Engineer: The target is a ParE-like toxin domain-containing protein from Cyanobacteriota, possibly just one domain of it. Its sequence is: MKSFATADFWKAYAELSPEIKEQAQKAYQLWQENSLHPSLHFKKVGKNLWSARISGGYRALALKSGDDYYWIWIGNHDEYESFLN

The starting binder is an antibody Fv: VH: EVQLVQSGAEVKKPGESLKISCKGSGYTITKIYIGWVRQMPGKGLEWMGYINPYTSKTRYSEKFKVQVTISADKSISTAYLQWSSLKASDTAMYYCARFITIISPDYAEGVWGQGTLVTVSS VL: DIVMTQTPLSLSVTPGQPASISCRSSQSLLSFFGNNFLHWYLQKPGQSPQLLIYEVSNRFSGVPDRFSGSGSGTDFTLKISRVEAEDVGVYYCMQDQGATETFGQGTKVEIK

The predicted pose of the binder on its target:
Amino acid sequence: MKSFATADFWKAYAELSPEIKEQAQKAYQLWQENSLHPSLHFKKVGKNLWSARISGGYRALALKSGDDYYWIWIGNHDEYESFLN
Amino acid sequence: EVQLVQSGAEVKKPGESLKISCKGSGYTITKIYIGWVRQMPGKGLEWMGYINPYTSKTRYSEKFKVQVTISADKSISTAYLQWSSLKASDTAMYYCARFITIISPDYAEGVWGQGTLVTVSS
Amino acid sequence: DIVMTQTPLSLSVTPGQPASISCRSSQSLLSFFGNNFLHWYLQKPGQSPQLLIYEVSNRFSGVPDRFSGSGSGTDFTLKISRVEAEDVGVYYCMQDQGATETFGQGTKVEIK
């Protein structure tokens, strides 16, 4: 299981506060160790689309391809809801 | 097939307003951001800014932040670049572009519109 | 903003000979995941820019294998193993790490 980040992910990441960037890095480390960790809420939310919890107000999205994941976006919950509809 | 189709060439006078468009088709959910690039006659490419049409979140280059407005209408998959008062120095080719997105399982996408020539002359 | 510096700015090549273009960034383009967000575009005369190489070394669909990219961090290179007439145009490196994107100045490639 490998993961990658897209340019779109990095555009969204760059707009985060330093605190949220740190939380995202910690969440990614946790995901690498155990993607099923309860705090991540890592789950399928669409066709090949998966969601992970970064913090109470922030989420990240990945596309699954085979055993690999492509992180395409990260942001706050309101933007997440807007993106998913 | 992902495509970006831009509105046609414009000939305007200084002081006039203008809104040009970039309509996307054939794209997937992973194609979140649309960028705008200026190319002045005989010059290189200059990034102007981008928009996420789903959230309306924008980012501007410092050079262009007060000169143009970037907007979008998600319902028709269209992004816009707008001037409230054109200057002769705005004469240029304007491109919209979607930056690289790796779309597994099938392919990476990166596409530019055909360009919109804007000519501003007295 | 991250400044992208290309060298040379102009290159005149005999058909069939190799060409090399250098791109240097003012900051590292290496991400936390190990990716470098450095891309190469070609703008042929009268055309929109088109993607050649993404993330340093990956050829975009339909790009001939005579094009290759290399580098990491701040120093990157595009190579054309055998320049053909259809390769004429202006080559740009571009970074899209972070909140802004920037292009190099461009390298005009001509056939002698």
């Amino acid at each position: 299981m490998k993961s990658f980040a897209t340019a779109d992910f990095w555009k969204a990441y760059a707009e985060l506060s330093p605190e949220i960037k740190e939380q995202a890095q910690k969440a990614y480390q946790l995901w690498q160790e155990n993607s099923l960790h309860p705090s991540l809420h890592f789950k399928k939310v669409g066709k090949n689309l998966w969601s992970a919890r970064i913090s109470g107000g922030y989420r990240a999205l990945a596309l699954k391809s085979g055993d690999d994941y492509y992180w395409i976006w990260i942001g706050n919950h309101d933007e997440y809801e807007s993106f998913l509809n | 097939e992902v495509q970006l189709v831009q509105s046609g060439a414009e000939v305007k006078k200084p002081g006039e307003s203008l809104k040009i468009s970039c309509k996307g088709s054939g794209y997937t959910i992973t194609k979140i951001y649309i960028g705008w690039v200026r190319q002045m006659p005989g010059k290189g490419l200059e990034w102007m800014g981008y928009i996420n049409p789903y959230t309306s979140k924008t980012r501007y280059s410092e050079k262009f932040k007060v000169q143009v407005t970037i907007s979008a209408d998600k319902s028709i998959s269209t992004a816009y670049l707008q001037w409230s008062s054109l200057k002769a120095s705005d004469t240029a080719m304007y491109y919209c572009a979607r930056f690289i997105t790796i779309i597994s399982p099938d392919y990476a996408e990166g596409v530019w519109g055909q360009g919109t020539l804007v000519t501003v002359s007295s | 903003d991250i400044v992208m510096t290309q060298t040379p700015l102009s290159l005149s090549v005999t058909p069939g000979q190799p060409a090399s273009i250098s791109c240097r960034s003012s900051q590292s383009l290496l991400s936390f995941f190990g990716n470098n967000f450095l891309h190469w575009y070609l703008q042929k005369p009268g055309q929109s820019p088109q993607l050649l190489i993404y993330e340093v070394s990956n050829r975009f669909s339909g790009v001939p294998d005579r094009f290759s990219g290399s580098g990491s961090g701040t120093d990157f290179t595009l190579k054309i193993s055998r320049v053909e007439a259809e390769d004429v145009g202006v080559y740009y490196c571009m970074q899209d790490q972070g909140a802004t994107e920037t292009f190099g100045q461009g390298t005009k490639v001509e056939i002698k």

Where is the site?

Analyst: It spans a helix carrying A7, D8, W10, K11 and E15, nearby strands, and a helical patch around E79 and F83. Target residues have no prefix, while H: and L: mark the binder's heavy and light chains, each numbered sequentially. All structures and effects on binding here are computed estimates, not measurements.

Engineer: Take I to K at position H:32 with S to N at H:104. The isoleucine rests on F83, and the serine grazes S65 and Y70. Does this variant bind less well than the starting design?

Analyst: Yes, it is predicted to bind less well. No reliable pose emerges, so contacts cannot explain why.

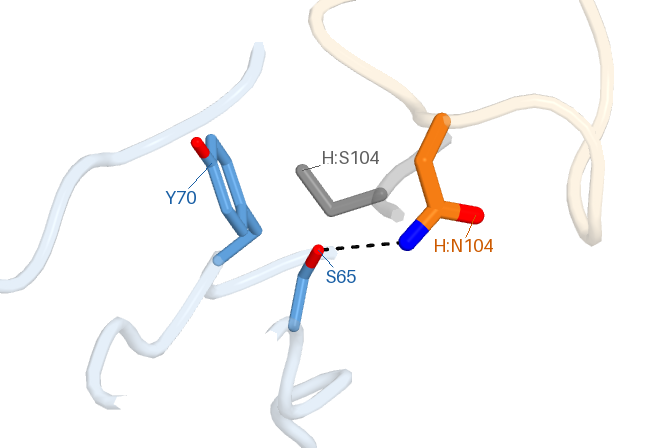
S to N at H:104 near S65 and Y70, with old side chains gray, new ones orange and target residues blue. Dashes in these pictures mark polar contacts in a single prediction; the text follows the consensus of the predictions, so the two can differ.

Engineer: H:I29 has no stable contact, and H:K57 lies against E15. Should I to E at position H:29 with K to H at H:57 go into affinity maturation?

Analyst: No; the pair is predicted to undermine binding. The pose is too uncertain to blame either change.

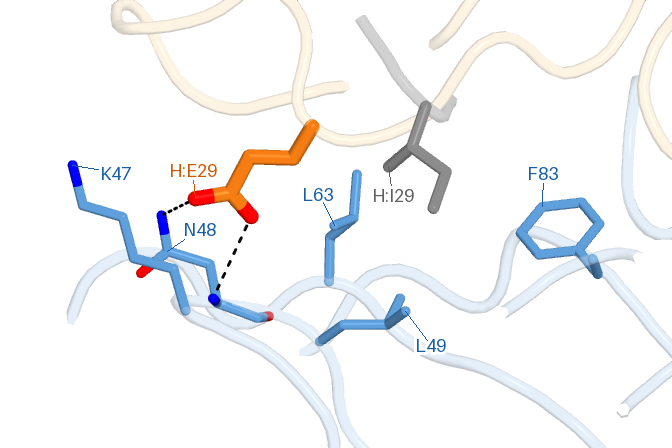
I to E at H:29, with K47, N48, L49, L63 and F83.

Engineer: H:Y33 touches D8 and K11, H:Y54 grazes S82, and H:F99 meets K11. What is your verdict on Y to I at position H:33, Y to R at H:54 and F to L at H:99?

Analyst: Unfavourable; predicted binding goes down. Removing aromatic rings around K11 may cost packing, but there is no dependable pose to confirm that.

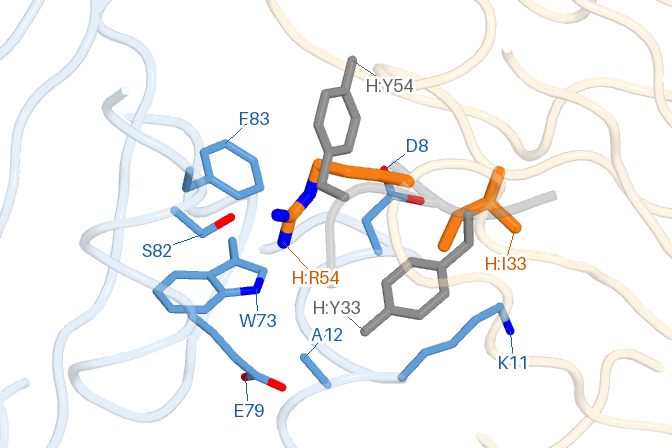
Y to I at H:33 and Y to R at H:54, with D8, K11 and S82.

Engineer: H:T55 sits against E79, and L:D96 against A7. Is binding impaired by T to S at position H:55 with D to E at L:96?

Analyst: Not at all; predicted binding is enhanced, making this the running best. L:E96 keeps A7 and forms a salt bridge with K11. H:S55 only brushes E15, and H:I102 leaves Y70. Glutamate's extra methylene plausibly brings its charge within reach of the lysine, though neither change is tested alone.

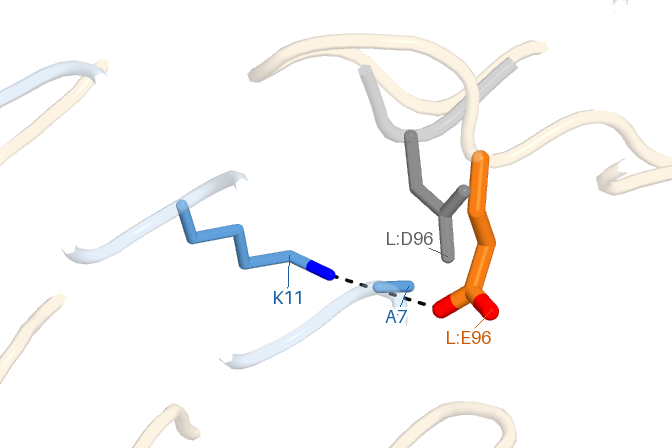
D to E at L:96, with A7 and K11.

Engineer: In CDR-L1, L:F32 leans on Y28, and L:N35 hydrogen-bonds to the A5 backbone. Should I prioritize F to Q at position L:32 with N to T at L:35?

Analyst: No; computed binding falls. L:Q32 lies against W10, but L:T35 makes no lasting contact. Heavy-chain hydrogen bonds to E15 also go, although H:Y107 gains N48 and L63. Threonine may be too short to replace the amide that holds A5.

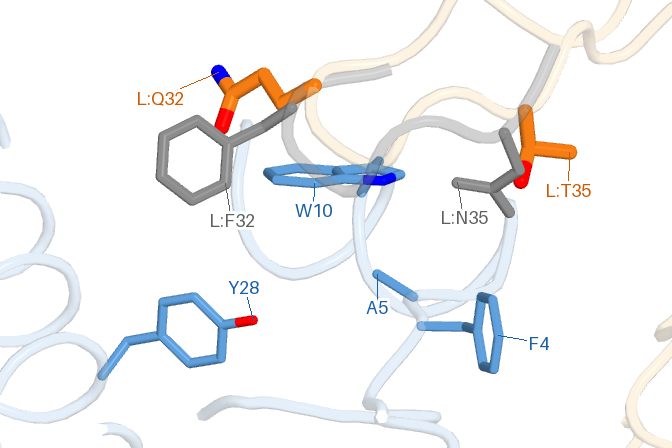
F to Q at L:32 and N to T at L:35, with F4, A5, W10 and Y28.

Engineer: H:T101 skims D8, while L:E96 holds A7 and K11. What does T to I at position H:101 with E to L at L:96 do to affinity?

Analyst: It lowers predicted affinity. The binder docks differently, with H:I101 grazing W10 and L:L96 lacking a stable partner. Leucine cannot pair with K11's charge, which probably contributes.

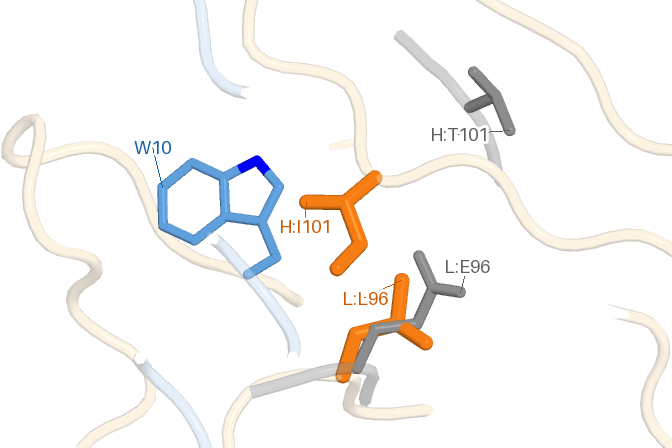
E to L at L:96 and T to I at H:101 near W10, with the old binder overlaid on the new pose.

Engineer: H:Y33 contacts D8, K11 and E15, hydrogen-bonding to E15 and the A12 backbone, and L:F32 touches Y28. With Y to F at position H:33 and F to Q at L:32, does the variant bind less well than the running best?

Analyst: No, it is predicted to bind better, and both changes carry forward. H:F33 fits against D8, K11 and A12, and L:Q32 against W10. H:N52 and H:S55 pick up E15, perhaps compensating for the lost hydroxyl, and L:A99 gains K11. Since L:Q32 is accepted here, the earlier setback more likely comes from replacing L:N35.

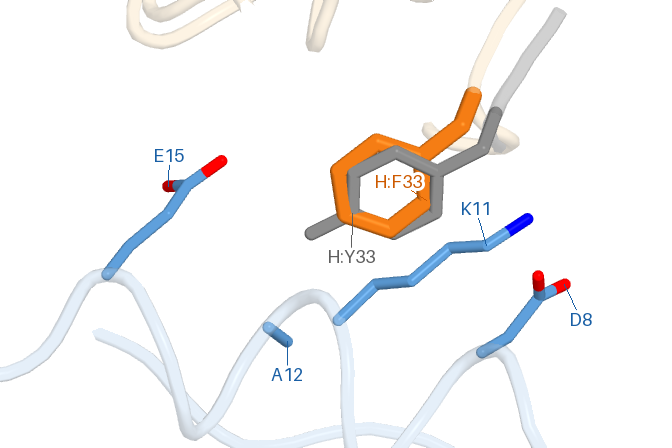
Y to F at H:33, with D8, K11, A12 and E15.

Engineer: H:I32 now just brushes D8, and H:Y107 has no regular partner. Should I to R at position H:32 with Y to T at H:107 go into affinity maturation?

Analyst: Yes; the pair seems to boost modelled binding and joins the running best. H:R32 forms a salt bridge with D8, while H:T107 stays unengaged. Arginine plausibly suits the acidic surface, but the earlier lysine variant suggests that positive charge here is no guarantee.

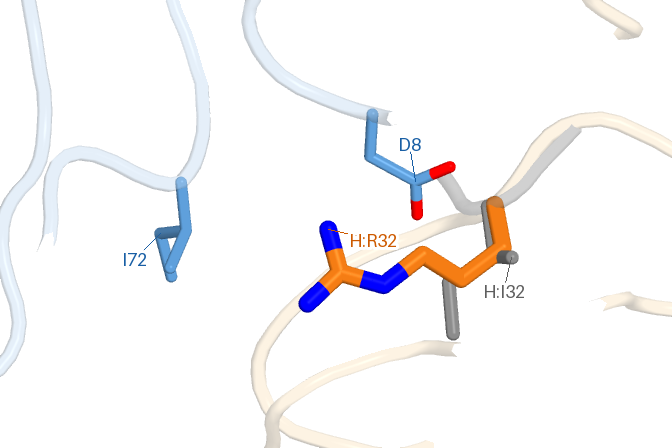
I to R at H:32, with D8 and I72.

Engineer: H:K31 rests on F83, and H:S55 hydrogen-bonds to E15. How do you judge K to L at position H:31 with S to H at H:55?

Analyst: Very unfavourable; predicted binding drops sharply. H:L31 loses F83, and H:H55 only grazes E15 and E79. L:N35 trades its A5 bond for contact with F4, and L:A99 leaves K11. Histidine may be too bulky for serine's place, though either change could be responsible.

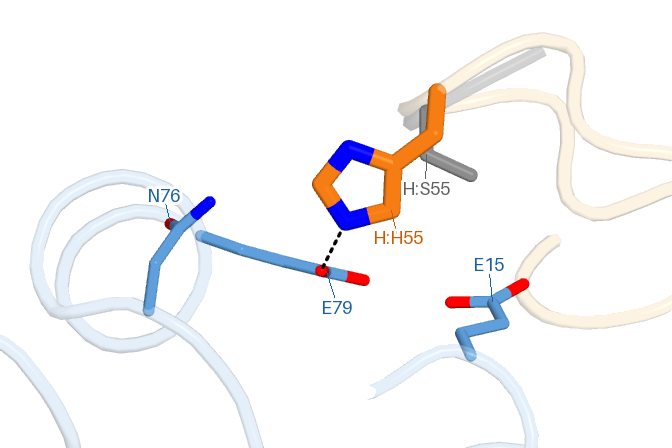
S to H at H:55, with E15, N76 and E79.

Engineer: H:P105 in CDR-H3 touches N48 and S65, while H:P53 and H:G110 make no consistent contact. Is binding impaired by P to I at position H:53, P to A at H:105 and G to S at H:110?

Analyst: No, it is enhanced in the prediction, and this becomes the running best. H:A105 settles on Y70, H:R32 now pairs with E79, and H:I53 and H:S110 remain off the interface. Removing prolines may let the loops settle better, but the changes' shares cannot be separated.

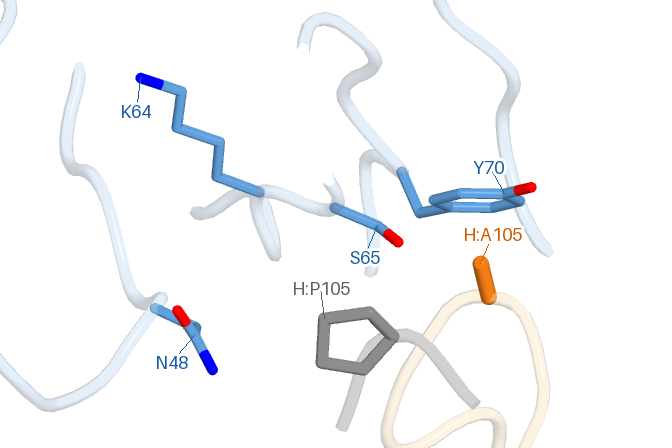
P to A at H:105, with N48, K64, S65 and Y70.

Engineer: H:F33 covers D8, K11 and A12. H:Y54 lies on D78 and E79, hydrogen-bonding to the D78 backbone. Should I prioritize F to Q at position H:33 with Y to R at H:54?

Analyst: No; expected binding falls steeply. The pose shifts, H:Q33 keeps only K11, and H:R54 moves to S82 and F83. H:K31 gains F83, but the H:R32 bridge to E79 and the H:N52 bond to E15 disappear. Flexible polar chains probably seat the binder less well than flat rings.

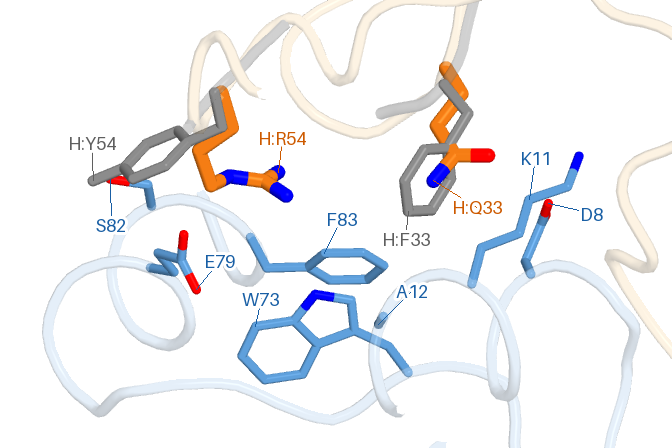
Y to R at H:54 and F to Q at H:33, with K11, E79, S82 and F83.

Engineer: H:R32 engages E79, S82 and F83, H:Y54 holds D78 and E79, and L:E96 meets A7 and K11. What do R to H at position H:32, Y to H at H:54 and E to I at L:96 do to affinity?

Analyst: They greatly lower computed affinity. H:H32 retains F83, H:H54 retains E79 and L:I96 retains A7, but the salt bridges and hydrogen bonds at these positions vanish. Packing alone apparently cannot replace them all.

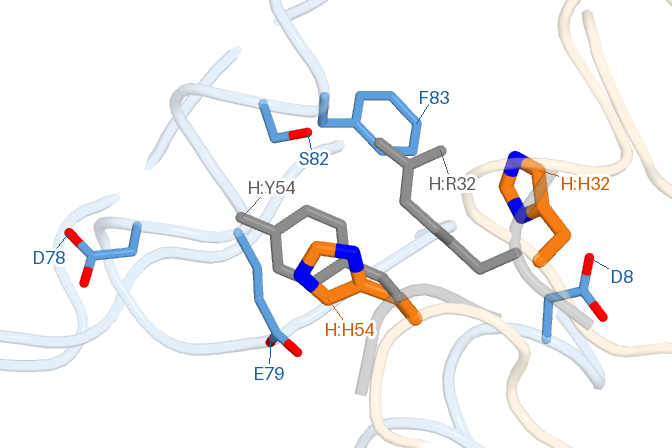
Y to H at H:54 and R to H at H:32, with D78, E79, S82 and F83.

Engineer: H:Y54 bonds to the D78 backbone, and H:A105 touches Y70. With Y to K at position H:54 and A to T at H:105, does the variant bind less well than the running best?

Analyst: Yes, less well, as modelled. H:K54 touches E79 and hydrogen-bonds to S82 but loses D78, while H:T105 exchanges Y70 for L63 and S65. Even beside acidic residues, tyrosine's shape may matter more than a positive charge.

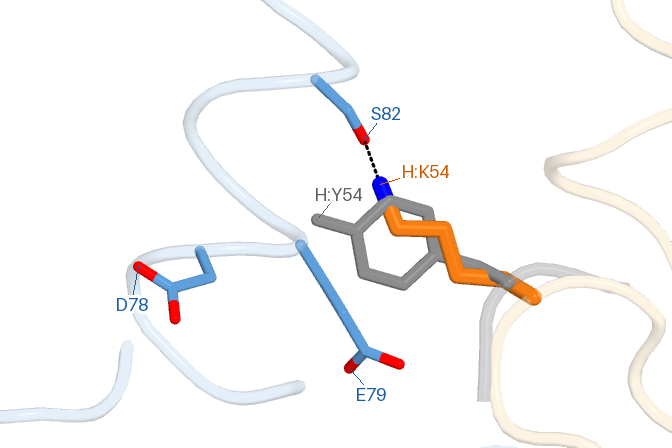
Y to K at H:54, with D78, E79 and S82.

Engineer: L:Q32 lies against W10, and L:Q97 has no stable contact. Should Q to E at position L:32 with Q to F at L:97 go into affinity maturation?

Analyst: Optional; predicted binding seems unaffected, so the running best stands. L:E32 still meets W10, and L:F97 remains unengaged. That contact probably depends on shape, which glutamine and glutamate share.

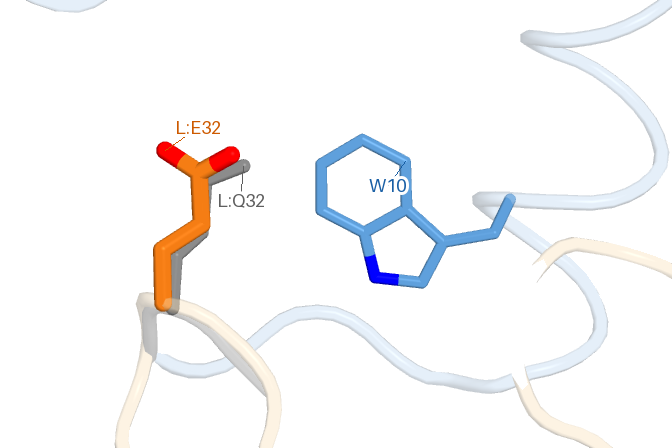
Q to E at L:32, with W10.

Engineer: H:I102 touches T6, H:S104 skims L63, and L:E96 pairs with K11 beside A7. What is your verdict on I to T at position H:102, S to M at H:104 and E to K at L:96?

Analyst: Strongly unfavourable; predicted binding goes far down. There is no trustworthy pose, so repulsion between the new lysine and K11 is only a chemical inference.

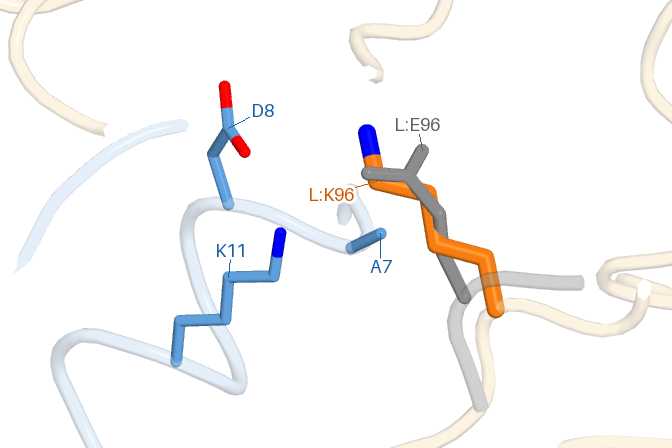
E to K at L:96, with A7, D8 and K11.

Engineer: H:R32 holds E79, S82 and F83, and H:F33 covers D8, K11 and A12. Is binding impaired by reverting both, R to I at position H:32 and F to Y at H:33?

Analyst: No, computed binding is roughly preserved, and the running best stays. H:I32 keeps F83, while H:Y33 touches K11 and hydrogen-bonds to E15 and the A12 backbone. H:S55 loses its E15 bond, but H:Y27 gains F83 and H:I29 gains W73. These new contacts may offset the lost salt bridge.

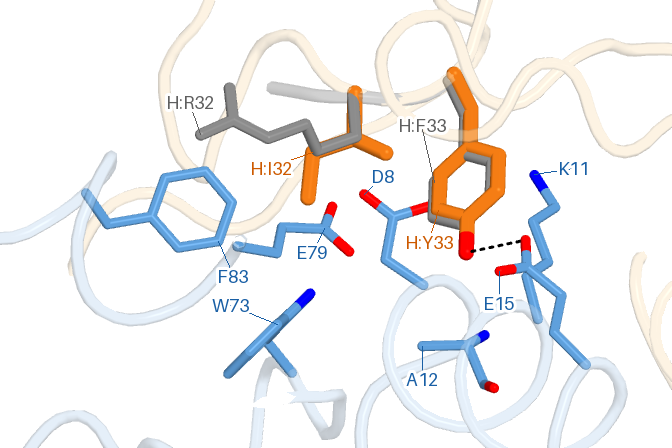
F to Y at H:33 and R to I at H:32, with K11, A12, E15, E79 and F83.

Engineer: With H:F33 on D8, K11 and A12, and H:Y54 on D78 and E79, what do F to S at position H:33 and Y to A at H:54 do to affinity?

Analyst: They lower predicted affinity severely. Neither small residue holds a contact, the pose shifts, and neighbouring links to E79, E15 and K11 are lost. The rings likely support the surrounding interface too.

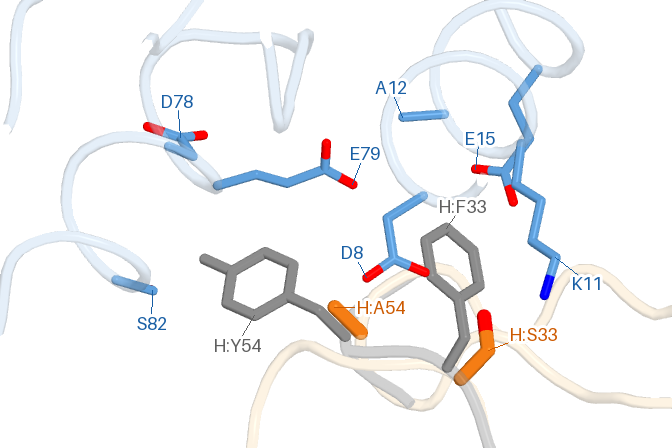
F to S at H:33 and Y to A at H:54, with D8, K11, A12, D78 and E79.

Engineer: Which design is best overall?

Analyst: The one carrying H:R32, H:F33, H:I53, H:S55, H:A105, H:T107, H:S110, L:Q32 and L:E96. It is predicted to bind far better than the start, with moderate confidence in its interface: VH: EVQLVQSGAEVKKPGESLKISCKGSGYTITKRFIGWVRQMPGKGLEWMGYINIYSSKTRYSEKFKVQVTISADKSISTAYLQWSSLKASDTAMYYCARFITIISADTAESVWGQGTLVTVSS VL: DIVMTQTPLSLSVTPGQPASISCRSSQSLLSQFGNNFLHWYLQKPGQSPQLLIYEVSNRFSGVPDRFSGSGSGTDFTLKISRVEAEDVGVYYCMQEQGATETFGQGTKVEIK

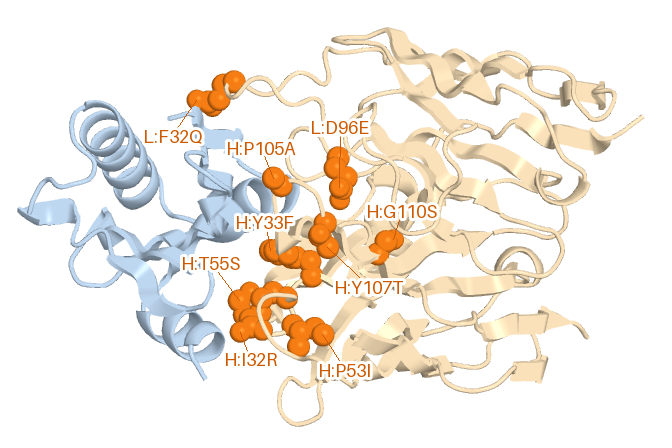
The final complex, with the target pale blue, the binder pale orange and side chains that differ from the start as orange spheres.

Engineer: What does this target want from a binder?

Analyst: The predictions favour surrounding K11 with glutamates at L:96 and L:101 and a ring, F or Y, at H:33. They favour tyrosine at H:54 against D78 and E79, small hydrogen-bonding residues at H:52 and H:55 for E15, and asparagine at L:35 for the A5 backbone. L:F33 and L:F37 cover W10 and H:Y50 flanks K11, though these are never varied. L:32 accepts Q or E, and H:32 takes arginine, or isoleucine alongside H:Y33.

Because the changes come in groups, individual roles remain inferences. The predictions argue against hydrophobic or positive residues at L:96, small or flexible replacements for the rings at H:33 and H:54, and possibly bulk at H:55.